# Mutating a minibinder against F420H(2)-dependent biliverdin reductase

Target, F420H(2)-dependent biliverdin reductase: MDAGEQHDADDEFVRFWQERRVCFLSTRRADGTPHLVPVGVTYDHATRNARVITSRDTAKARNVRRAAGAVVAVGQVDGRRWSTLEGVATVRDDAGAVRDAETRYAARYRQPRANPERVVIEIDVRRFLGTVRPSERRPGA

Starting minibinder, 73 residues: NDNGPITFQGLTFKTLQELKDFQEKMLYAMAEHQDNPAKSKRLVKKEVKKLYKAGTQTQAKDAFWEAFQEVFS

Predicted starting complex, target first:
């Protein structure tokens, strides 16, 4: 893939994650079974961080908080286009992280109403699957 | 835009009312499977009032995403 094709693939991938769409989040319950529910997602490709805002006492937040290094996935589909981001998640509740996530959420979806229970599930994205994917990059060394 | 085909979540609709009916059904279906379905359904009922009043697909989509955010985020 040459530089022009890599740029086009990255642009399409970024745009797909900017289009307003219901996404899904997969987490693991305490008994190891999957939990898969609709969510809003924002994704920043420059930092490879995805974000899901929720309330502190939801199952998805508890599932991520239960263990360090929680393995999660988020996904979306639109006809033949689909994209899954896999990674490791943490829950953040500090005002700065929540405010940043709400600002990003507002850009994709709309400004959320105030919620004193809001937390953010931050995902360090490690793998990309789907018909819409970013171009692969060579490791630095 | 409001002058183009009525689309939402990969579907195309013939009328604005069909879009709004789908959006309402989708919100209630999602609420049914939340941690507290009774609470989530009450929130959907409160939030969909704007959806009922939407006169354009842009308004309907805005109302949907407001309801989605308030109930599921």
């Amino acid at each position: 893939m040459d530089a022009g094709e890599q740029h086009d693939a990255d642009d399409e991938f970024v745009r797909f994650w900017q289009e307003r769409r219901v996404c899904f989040l997969s987490t693991r319950r305490a008994d190891g079974t999957p939990h898969l529910v609709p969510v809003g997602v924002t994704y920043d490709h420059a930092t490879r961080n995805a974000r899901v805002i929720t309330s502190r006492d939801t199952a998805k937040a508890r599932n991520v908080r239960r263990a360090a290094g929680a393995v999660v996935a988020v996904g979306q589909v639109d006809g033949r286009r689909w994209s899954t981001l896999e990674g490791v998640a943490t829950v953040r509740d500090d005002a700065g992280a929540v405010r940043d996530a709400e600002t990003r959420y507002a850009a994709r979806y709309r400004q959320p109403r105030a919620n004193p229970e809001r937390v953010v599930i931050e995902i360090d994205v490690r793998r990309f699957l789907g018909t819409v994917r970013p171009s692969e990059r060579r490791p630095g060394a | 835009n409001d002058n183009g085909p009525i689309t939402f979540q990969g579907l195309t609709f013939k009328t604005l009312q069909e879009l709004k009916d789908f959006q309402e059904k989708m919100l209630y279906a999602m609420a049914e499977h939340q941690d507290n379905p009774a609470k989530s359904k009450r929130l959907v009922k409160k939030e969909v009032k704007k959806l009922y009043k939407a006169g354009t697909q842009t308004q309907a989509k805005d109302a949907f995403w407001e309801a989605f955010q308030e109930v599921f985020s």

The site on the target combined nonpolar surfaces (Val22, Val37 to Gly40, Ile53, and the rings of Tyr105 and Tyr109) with many arginines (Arg20, Arg21, Arg110, Arg113 and Arg118). The binder met it mainly with helix 3, assisted by helix 1, loop residues and the end of its chain. All structures and binding outcomes here were computed, not measured. Each mutant was built from and compared with the incumbent, the best design up to that point.

Mutant 1. Gln69→Asp changed a helix 3 residue that lay against target Tyr105 and Pro112. Ser73→Val changed the terminal residue, which touched target Ile53 and hydrogen-bonded to Tyr105. With both mutations, the binder was predicted to hold the target far more firmly, and it became the incumbent. Asp69 hydrogen-bonded to target Tyr105 and the Arg113 backbone, while Val73 packed against Ile53 and Tyr105 and bonded through its backbone to Arg118. This exchange of polar and nonpolar roles around Tyr105 apparently outweighed salt bridges lost elsewhere, though neither mutation could be credited alone.

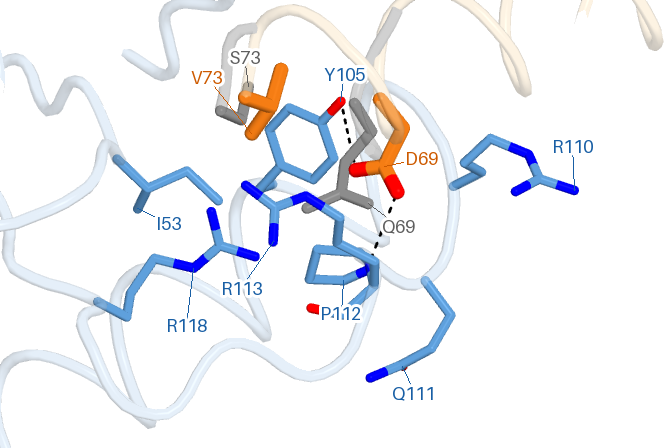
Gln69→Asp and Ser73→Val near target Ile53, Tyr105, Arg113 and Arg118, with old side chains gray, new ones orange and target residues blue. The close-ups each come from a single predicted structure, whose polar contacts are dashed; a bond that most other predictions lack is treated as absent in the text.

Mutant 2. Asp69→Thr replaced the carboxylate that bonded to target Tyr105 and the Arg113 backbone. Predicted binding strength seemed about level with that of the incumbent, which was retained. Thr69 kept the Tyr105 hydrogen bond but not the one to Arg113, and binder Asp62 regained a salt bridge to target Arg20. A small polar side chain therefore appeared sufficient here, even without a charge.

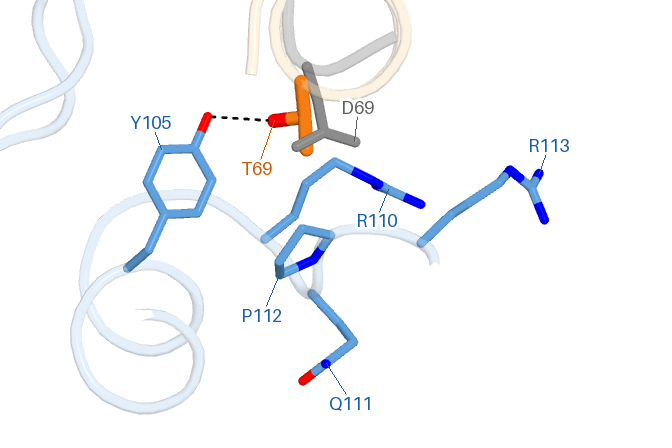
Asp69→Thr with target Tyr105 and Arg110 to Arg113.

Mutant 3. Glu66→His and Phe68→Ile both fell in helix 3, where Glu66 touched target Arg110 and Phe68 covered target Val22, Val39 and Gly40. Of the two designs, the better predicted binder was the incumbent, by far. His66 still met Arg110, but Ile68 only grazed target Tyr105, and binder Asp69 lost its hydrogen bond to that tyrosine. The likeliest cause was that isoleucine could not span the surface the ring had covered.

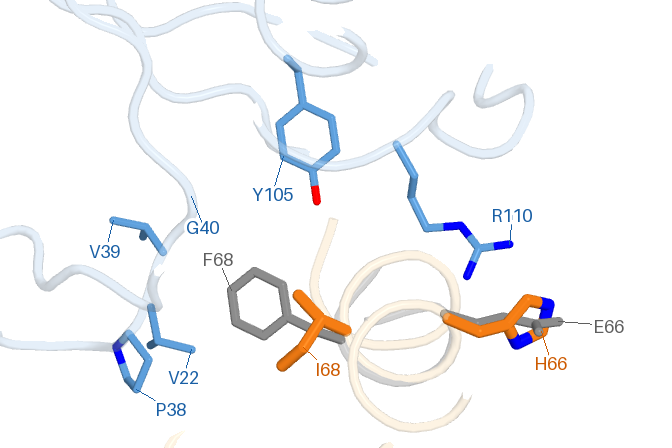
Glu66→His and Phe68→Ile with target Val22, Val39, Gly40, Tyr105 and Arg110.

Mutant 4. Trp65→Ala replaced a helix 3 ring resting on target Arg20, Arg21, Val22 and Tyr109, and Asp69→Tyr replaced the partner of target Tyr105. The prediction was that, should both be made, recognition would deteriorate sharply. No reliable bound arrangement emerged. Removing the broad indole surface or crowding position 69 could each have been responsible.

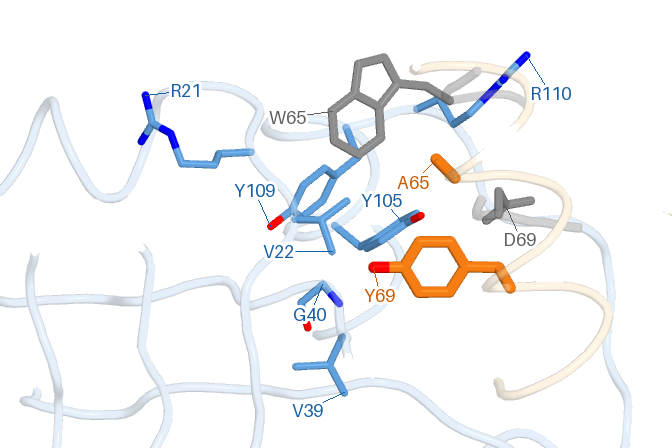
Trp65→Ala and Asp69→Tyr with target Arg21, Val22, Tyr105, Tyr109 and Arg110.

Mutant 5. Glu66→Thr altered the contact with target Arg110, and Val73→Thr the contact with target Ile53 and Tyr105. Against the target, the pair made for a worse predicted binder. Both threonines kept those contacts, and Thr73 added hydrogen bonds to target Arg113 and Arg118, but binder Asp69 lost its bond to Tyr105. Threonine resembles valine with a hydroxyl in place of a methyl, and that polarity may have been a poor match for Ile53.

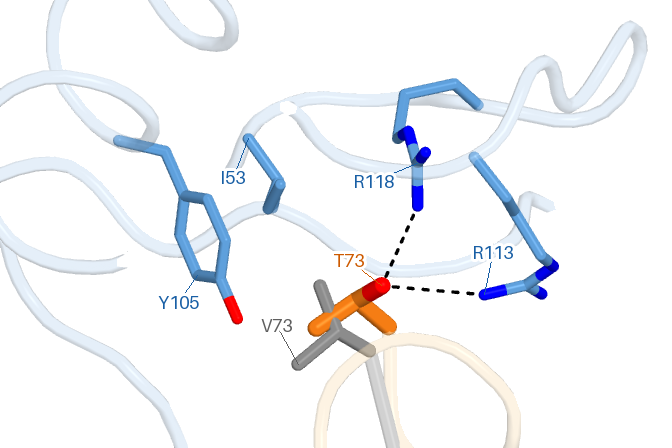
Val73→Thr with target Ile53, Tyr105, Arg113 and Arg118.

Mutant 6. Asp35→Asn changed a loop residue that hydrogen-bonded to the backbone of target Ala59, and Val73→Phe changed the residue against target Ile53 and Tyr105. With these mutations, the binder was predicted to hold the target far less firmly. It could not be placed with confidence. A phenyl ring may have been too large for position 73, although an effect of Asn35 could not be excluded.

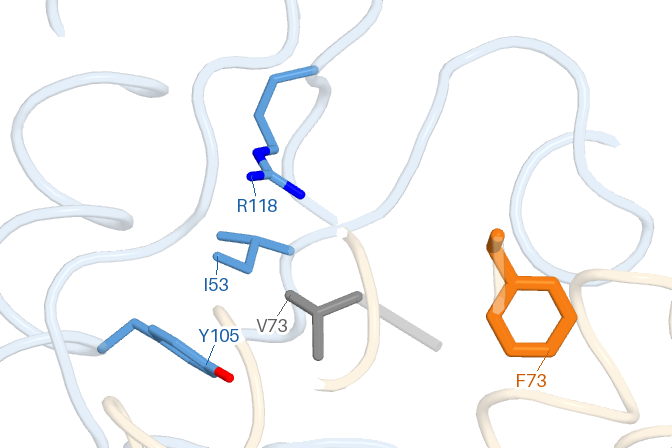
Val73→Phe, laid onto the incumbent's pose, with target Ile53, Tyr105 and Arg118.

Mutant 7. Gln9→Met replaced a loop residue that touched target Arg21 and Val22 and hydrogen-bonded to the Val22 backbone. Phe68→Tyr added a hydroxyl to the ring over target Val22, Val39 and Gly40. Computed binding strength seemed far lower than for the incumbent, and the geometry of the complex was uncertain. Methionine cannot reproduce the amide's hydrogen bond, and burying a hydroxyl can be costly, so both may have contributed.

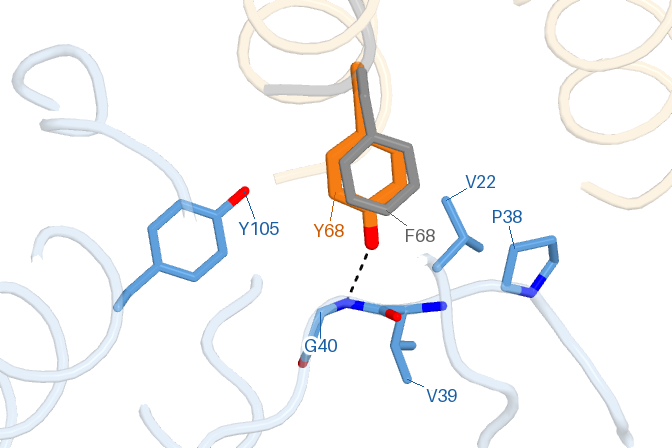
Phe68→Tyr with target Val22, Pro38, Val39, Gly40 and Tyr105.

Mutant 8. Val73→Leu lengthened the side chain lying on target Ile53 and Tyr105. Between incumbent and mutant, the incumbent was expected to be much the better binder. Leu73 kept both contacts, and its backbone made additional hydrogen bonds, but binder Asp69 no longer bonded to Tyr105. The extra bulk probably disturbed the fit around that tyrosine, suggesting that size mattered here as well as hydrophobicity.

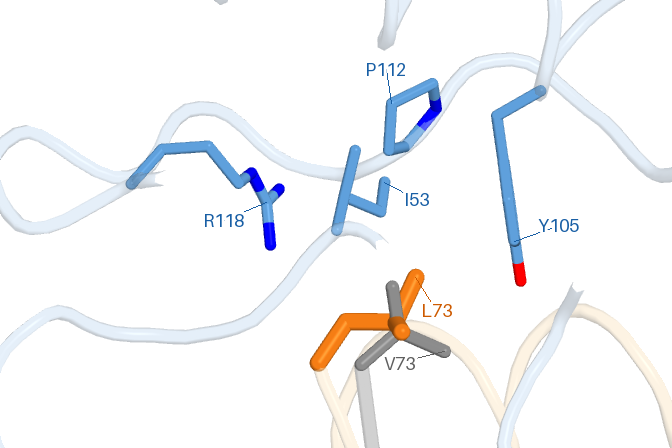
Val73→Leu with target Ile53, Tyr105, Pro112 and Arg118.

Mutant 9. Gln9→Trp exchanged the amide that lay by target Arg21 and bonded to the Val22 backbone. Were it made, recognition was predicted to deteriorate. Trp9 touched Val22 but gave up the hydrogen bond and the Arg21 contact, and binder Met26 lost its own contact with Val22. A larger surface seemed no substitute for a well-placed polar group.

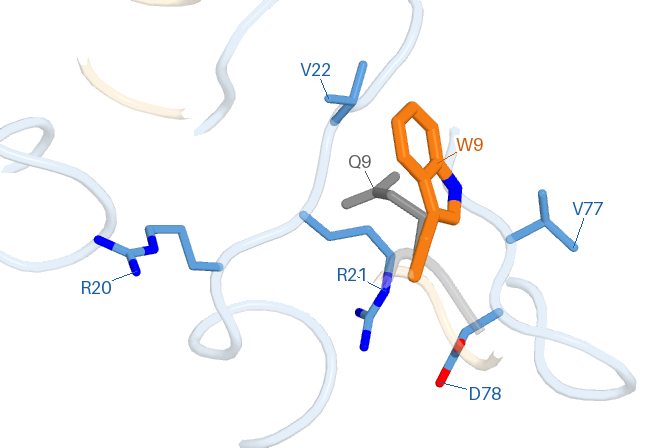
Gln9→Trp with target Arg20, Arg21, Val22 and Asp78.

Mutant 10. Asp35→Thr changed the partner of the target Ala59 backbone, and Phe68→Asp changed the ring on target Val22, Val39 and Gly40. Together they made for a far worse binder in the prediction, with no trustworthy pose. A carboxylate on that nonpolar patch would shed water with little in return, a plausible explanation, though the two effects were not separated.

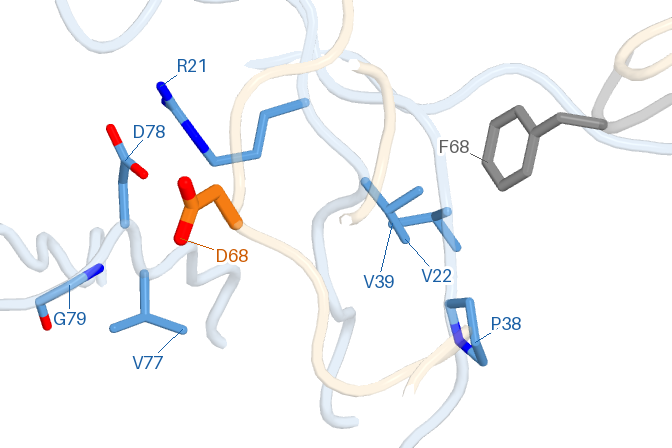
Phe68→Asp, laid onto the incumbent's pose, with target Arg21, Val22, Pro38 and Val39.

Mutant 11. Glu66→Ala shortened the side chain that leaned on target Arg110. With this mutation, the modelled binder held the target about as firmly, and the incumbent stayed. Ala66 scarcely reached Arg110, and binder Glu70 stopped packing against target Arg113, while binder Asp69 gained packing against target Tyr105. Glu66 seemed to contribute little overall despite its place in the interface.

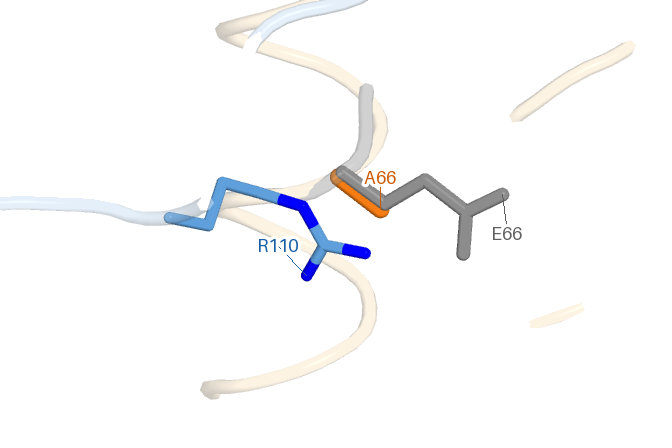
Glu66→Ala with target Arg110.

Mutant 12. Ala29→Ser changed a helix 1 residue with no lasting target contact, and Val73→Thr again changed the neighbor of target Ile53 and Tyr105. Of the two designs, the incumbent was computed to bind better. Ser29 made no lasting contact either, while Thr73 added hydrogen bonds to target Arg113, Asn115 and Arg118. Binder Asp69 kept its Tyr105 bond this time, so the contacts did not explain the decline. Still, both Thr73 mutants had fallen behind, suggesting a preference for valine.

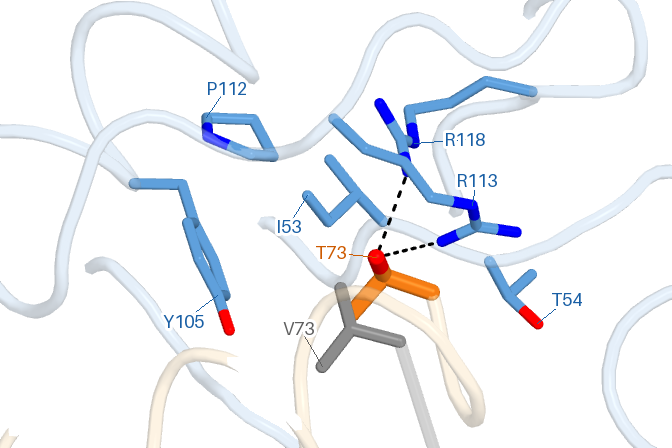
Val73→Thr with target Ile53, Tyr105, Arg113 and Arg118.

Mutant 13. Asp62→Glu lengthened a helix 3 residue that only brushed target Arg20. Glu70→Gln neutralized one that lay against target Arg113 and bonded to it through the binder backbone. This time the better predicted binder was the mutant, which became the incumbent. Glu62 formed salt bridges with target Arg20 and Arg110, while Gln70 preserved the Arg113 contacts. The longer reach of glutamate was a likely reason, but neither mutation was tested alone.

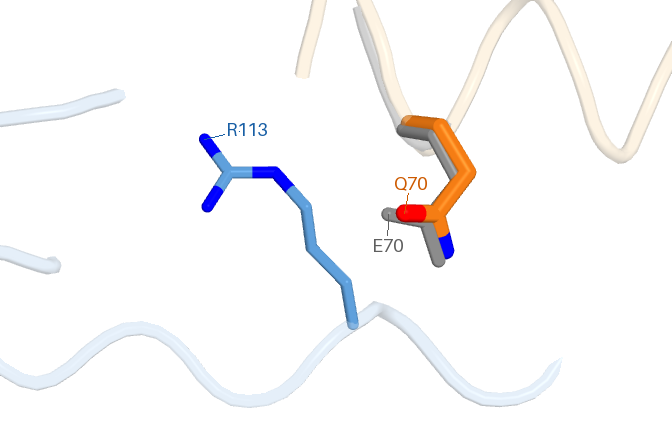
Glu70→Gln with target Arg113.

Mutant 14. Phe64→Ile replaced a helix 3 ring that rested on target Val22. Should it be made, recognition was expected to deteriorate greatly. Ile64 made no consistent target contact, binder Met26 came away from Val22, and binder Asp69 lost its packing against target Tyr105. The ring probably both reached the target and supported neighboring binder side chains.

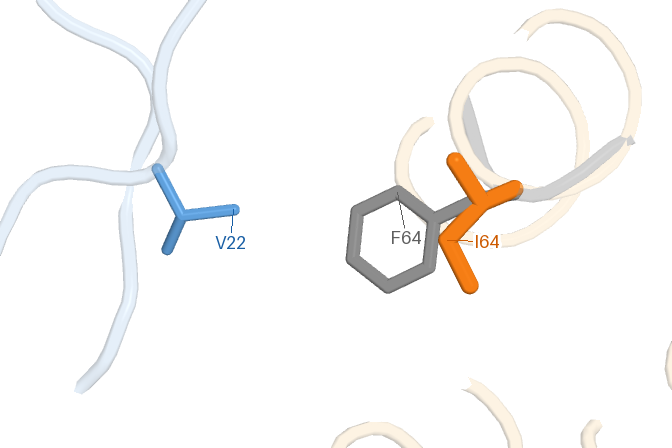
Phe64→Ile with target Val22.

Mutant 15. Asp69→Leu put a nonpolar side chain of similar shape in place of the one bonded to target Tyr105 and the Arg113 backbone. It made for a far worse predicted binder. Leu69 still packed against target Tyr105, Arg110 and Pro112, but the hydrogen bonds vanished, as did the backbone bond from binder Gln70 to Arg113. Since threonine had been tolerated, hydrogen bonding to Tyr105 looked like the main job of this position.

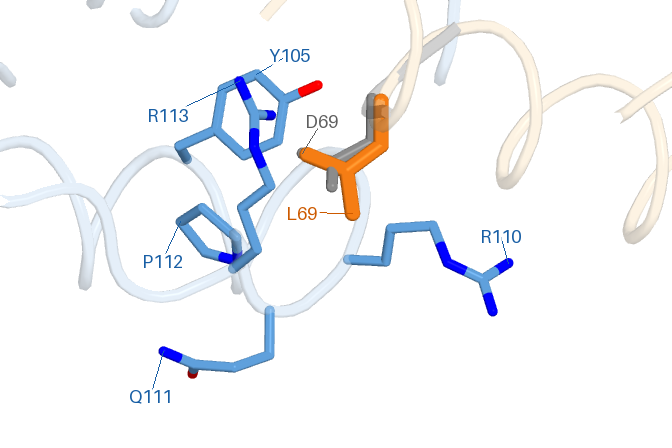
Asp69→Leu with target Tyr105 and Arg110 to Arg113.

Mutant 16. His33→Thr changed a helix 1 residue in marginal contact with target Val37. With this mutation, the binder was predicted to hold the target more firmly, and it became the incumbent. Thr33 settled against target Val37 and Pro38. Its compact, methyl-bearing side chain probably fitted this nonpolar stretch of strand better than the imidazole had.

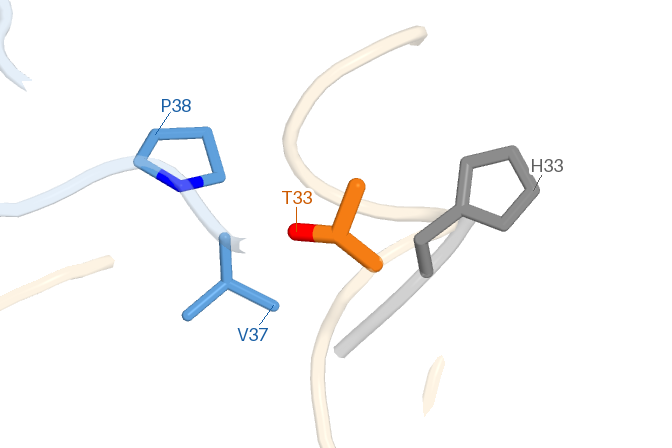
His33→Thr with target Val37 and Pro38.

Mutant 17. Met30→Ile changed a helix 1 residue spanning target Val22 and Pro38, and Phe64→Val changed a ring on Val22. Predicted binding strength seemed lower than for the incumbent. Ile30 reached only Pro38, Val64 had no stable target contact, and binder Glu62 lost its salt bridge to target Arg110. As with Ile64, shorter branched side chains appeared to leave Val22 less well covered.

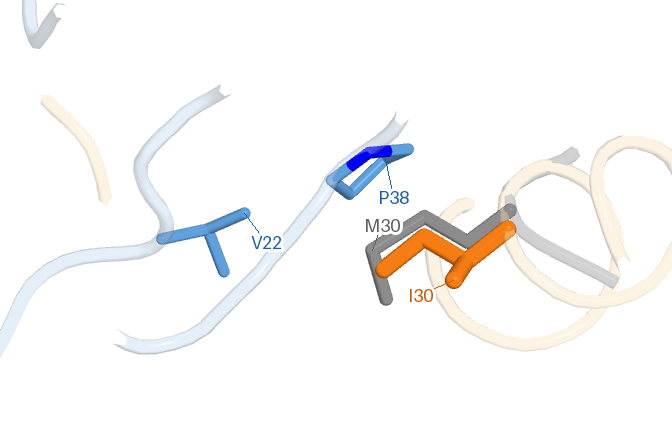
Met30→Ile with target Val22 and Pro38.

The best design overall was mutant 16, which carried His33→Thr, Asp62→Glu, Gln69→Asp, Glu70→Gln and Ser73→Val. It was predicted to bind far better than the starting design, and its interface was modelled with confidence.

Final sequence: NDNGPITFQGLTFKTLQELKDFQEKMLYAMAETQDNPAKSKRLVKKEVKKLYKAGTQTQAKEAFWEAFDQVFV

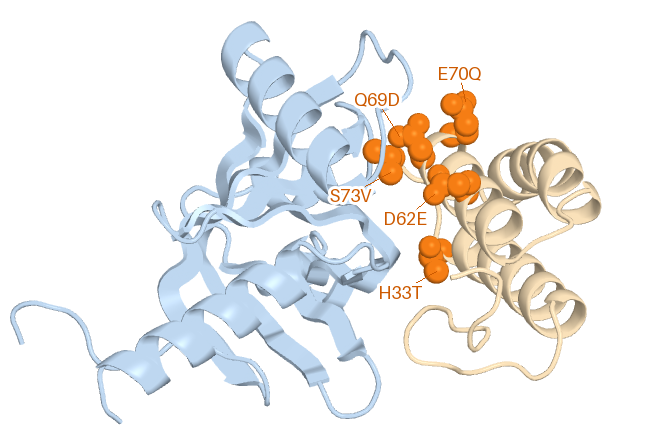
The whole final complex, with the target pale blue, the binder pale orange and side chains that differ from the start as orange spheres.

The predictions favored a binder that surrounded target Val22 with large hydrophobic side chains: Phe64, Trp65 and Phe68 from helix 3, with Met26 and Met30 from helix 1. Every mutant that altered one of those rings fared worse, although only position 64 was changed in isolation. Nearby, the preferred binder residues were Gln9, hydrogen-bonded to the Val22 backbone, and a compact Thr33 against target Val37 and Pro38.

Around target Tyr105, the predictions favored a small hydrogen-bonding residue, Asp or Thr, at binder position 69 and the small nonpolar valine at 73. Binder Glu62, paired with target Arg20 and Arg110, did well together with Gln70. Position 66 tolerated alanine, while the importance of binder Asp35 remained unresolved. The changes to avoid, on these predictions, were shrinking the aromatic residues, adding polarity at 68, placing a bulky or nonpolar residue at 9 or 69, and making 73 larger or more polar, even when that brought extra hydrogen bonds.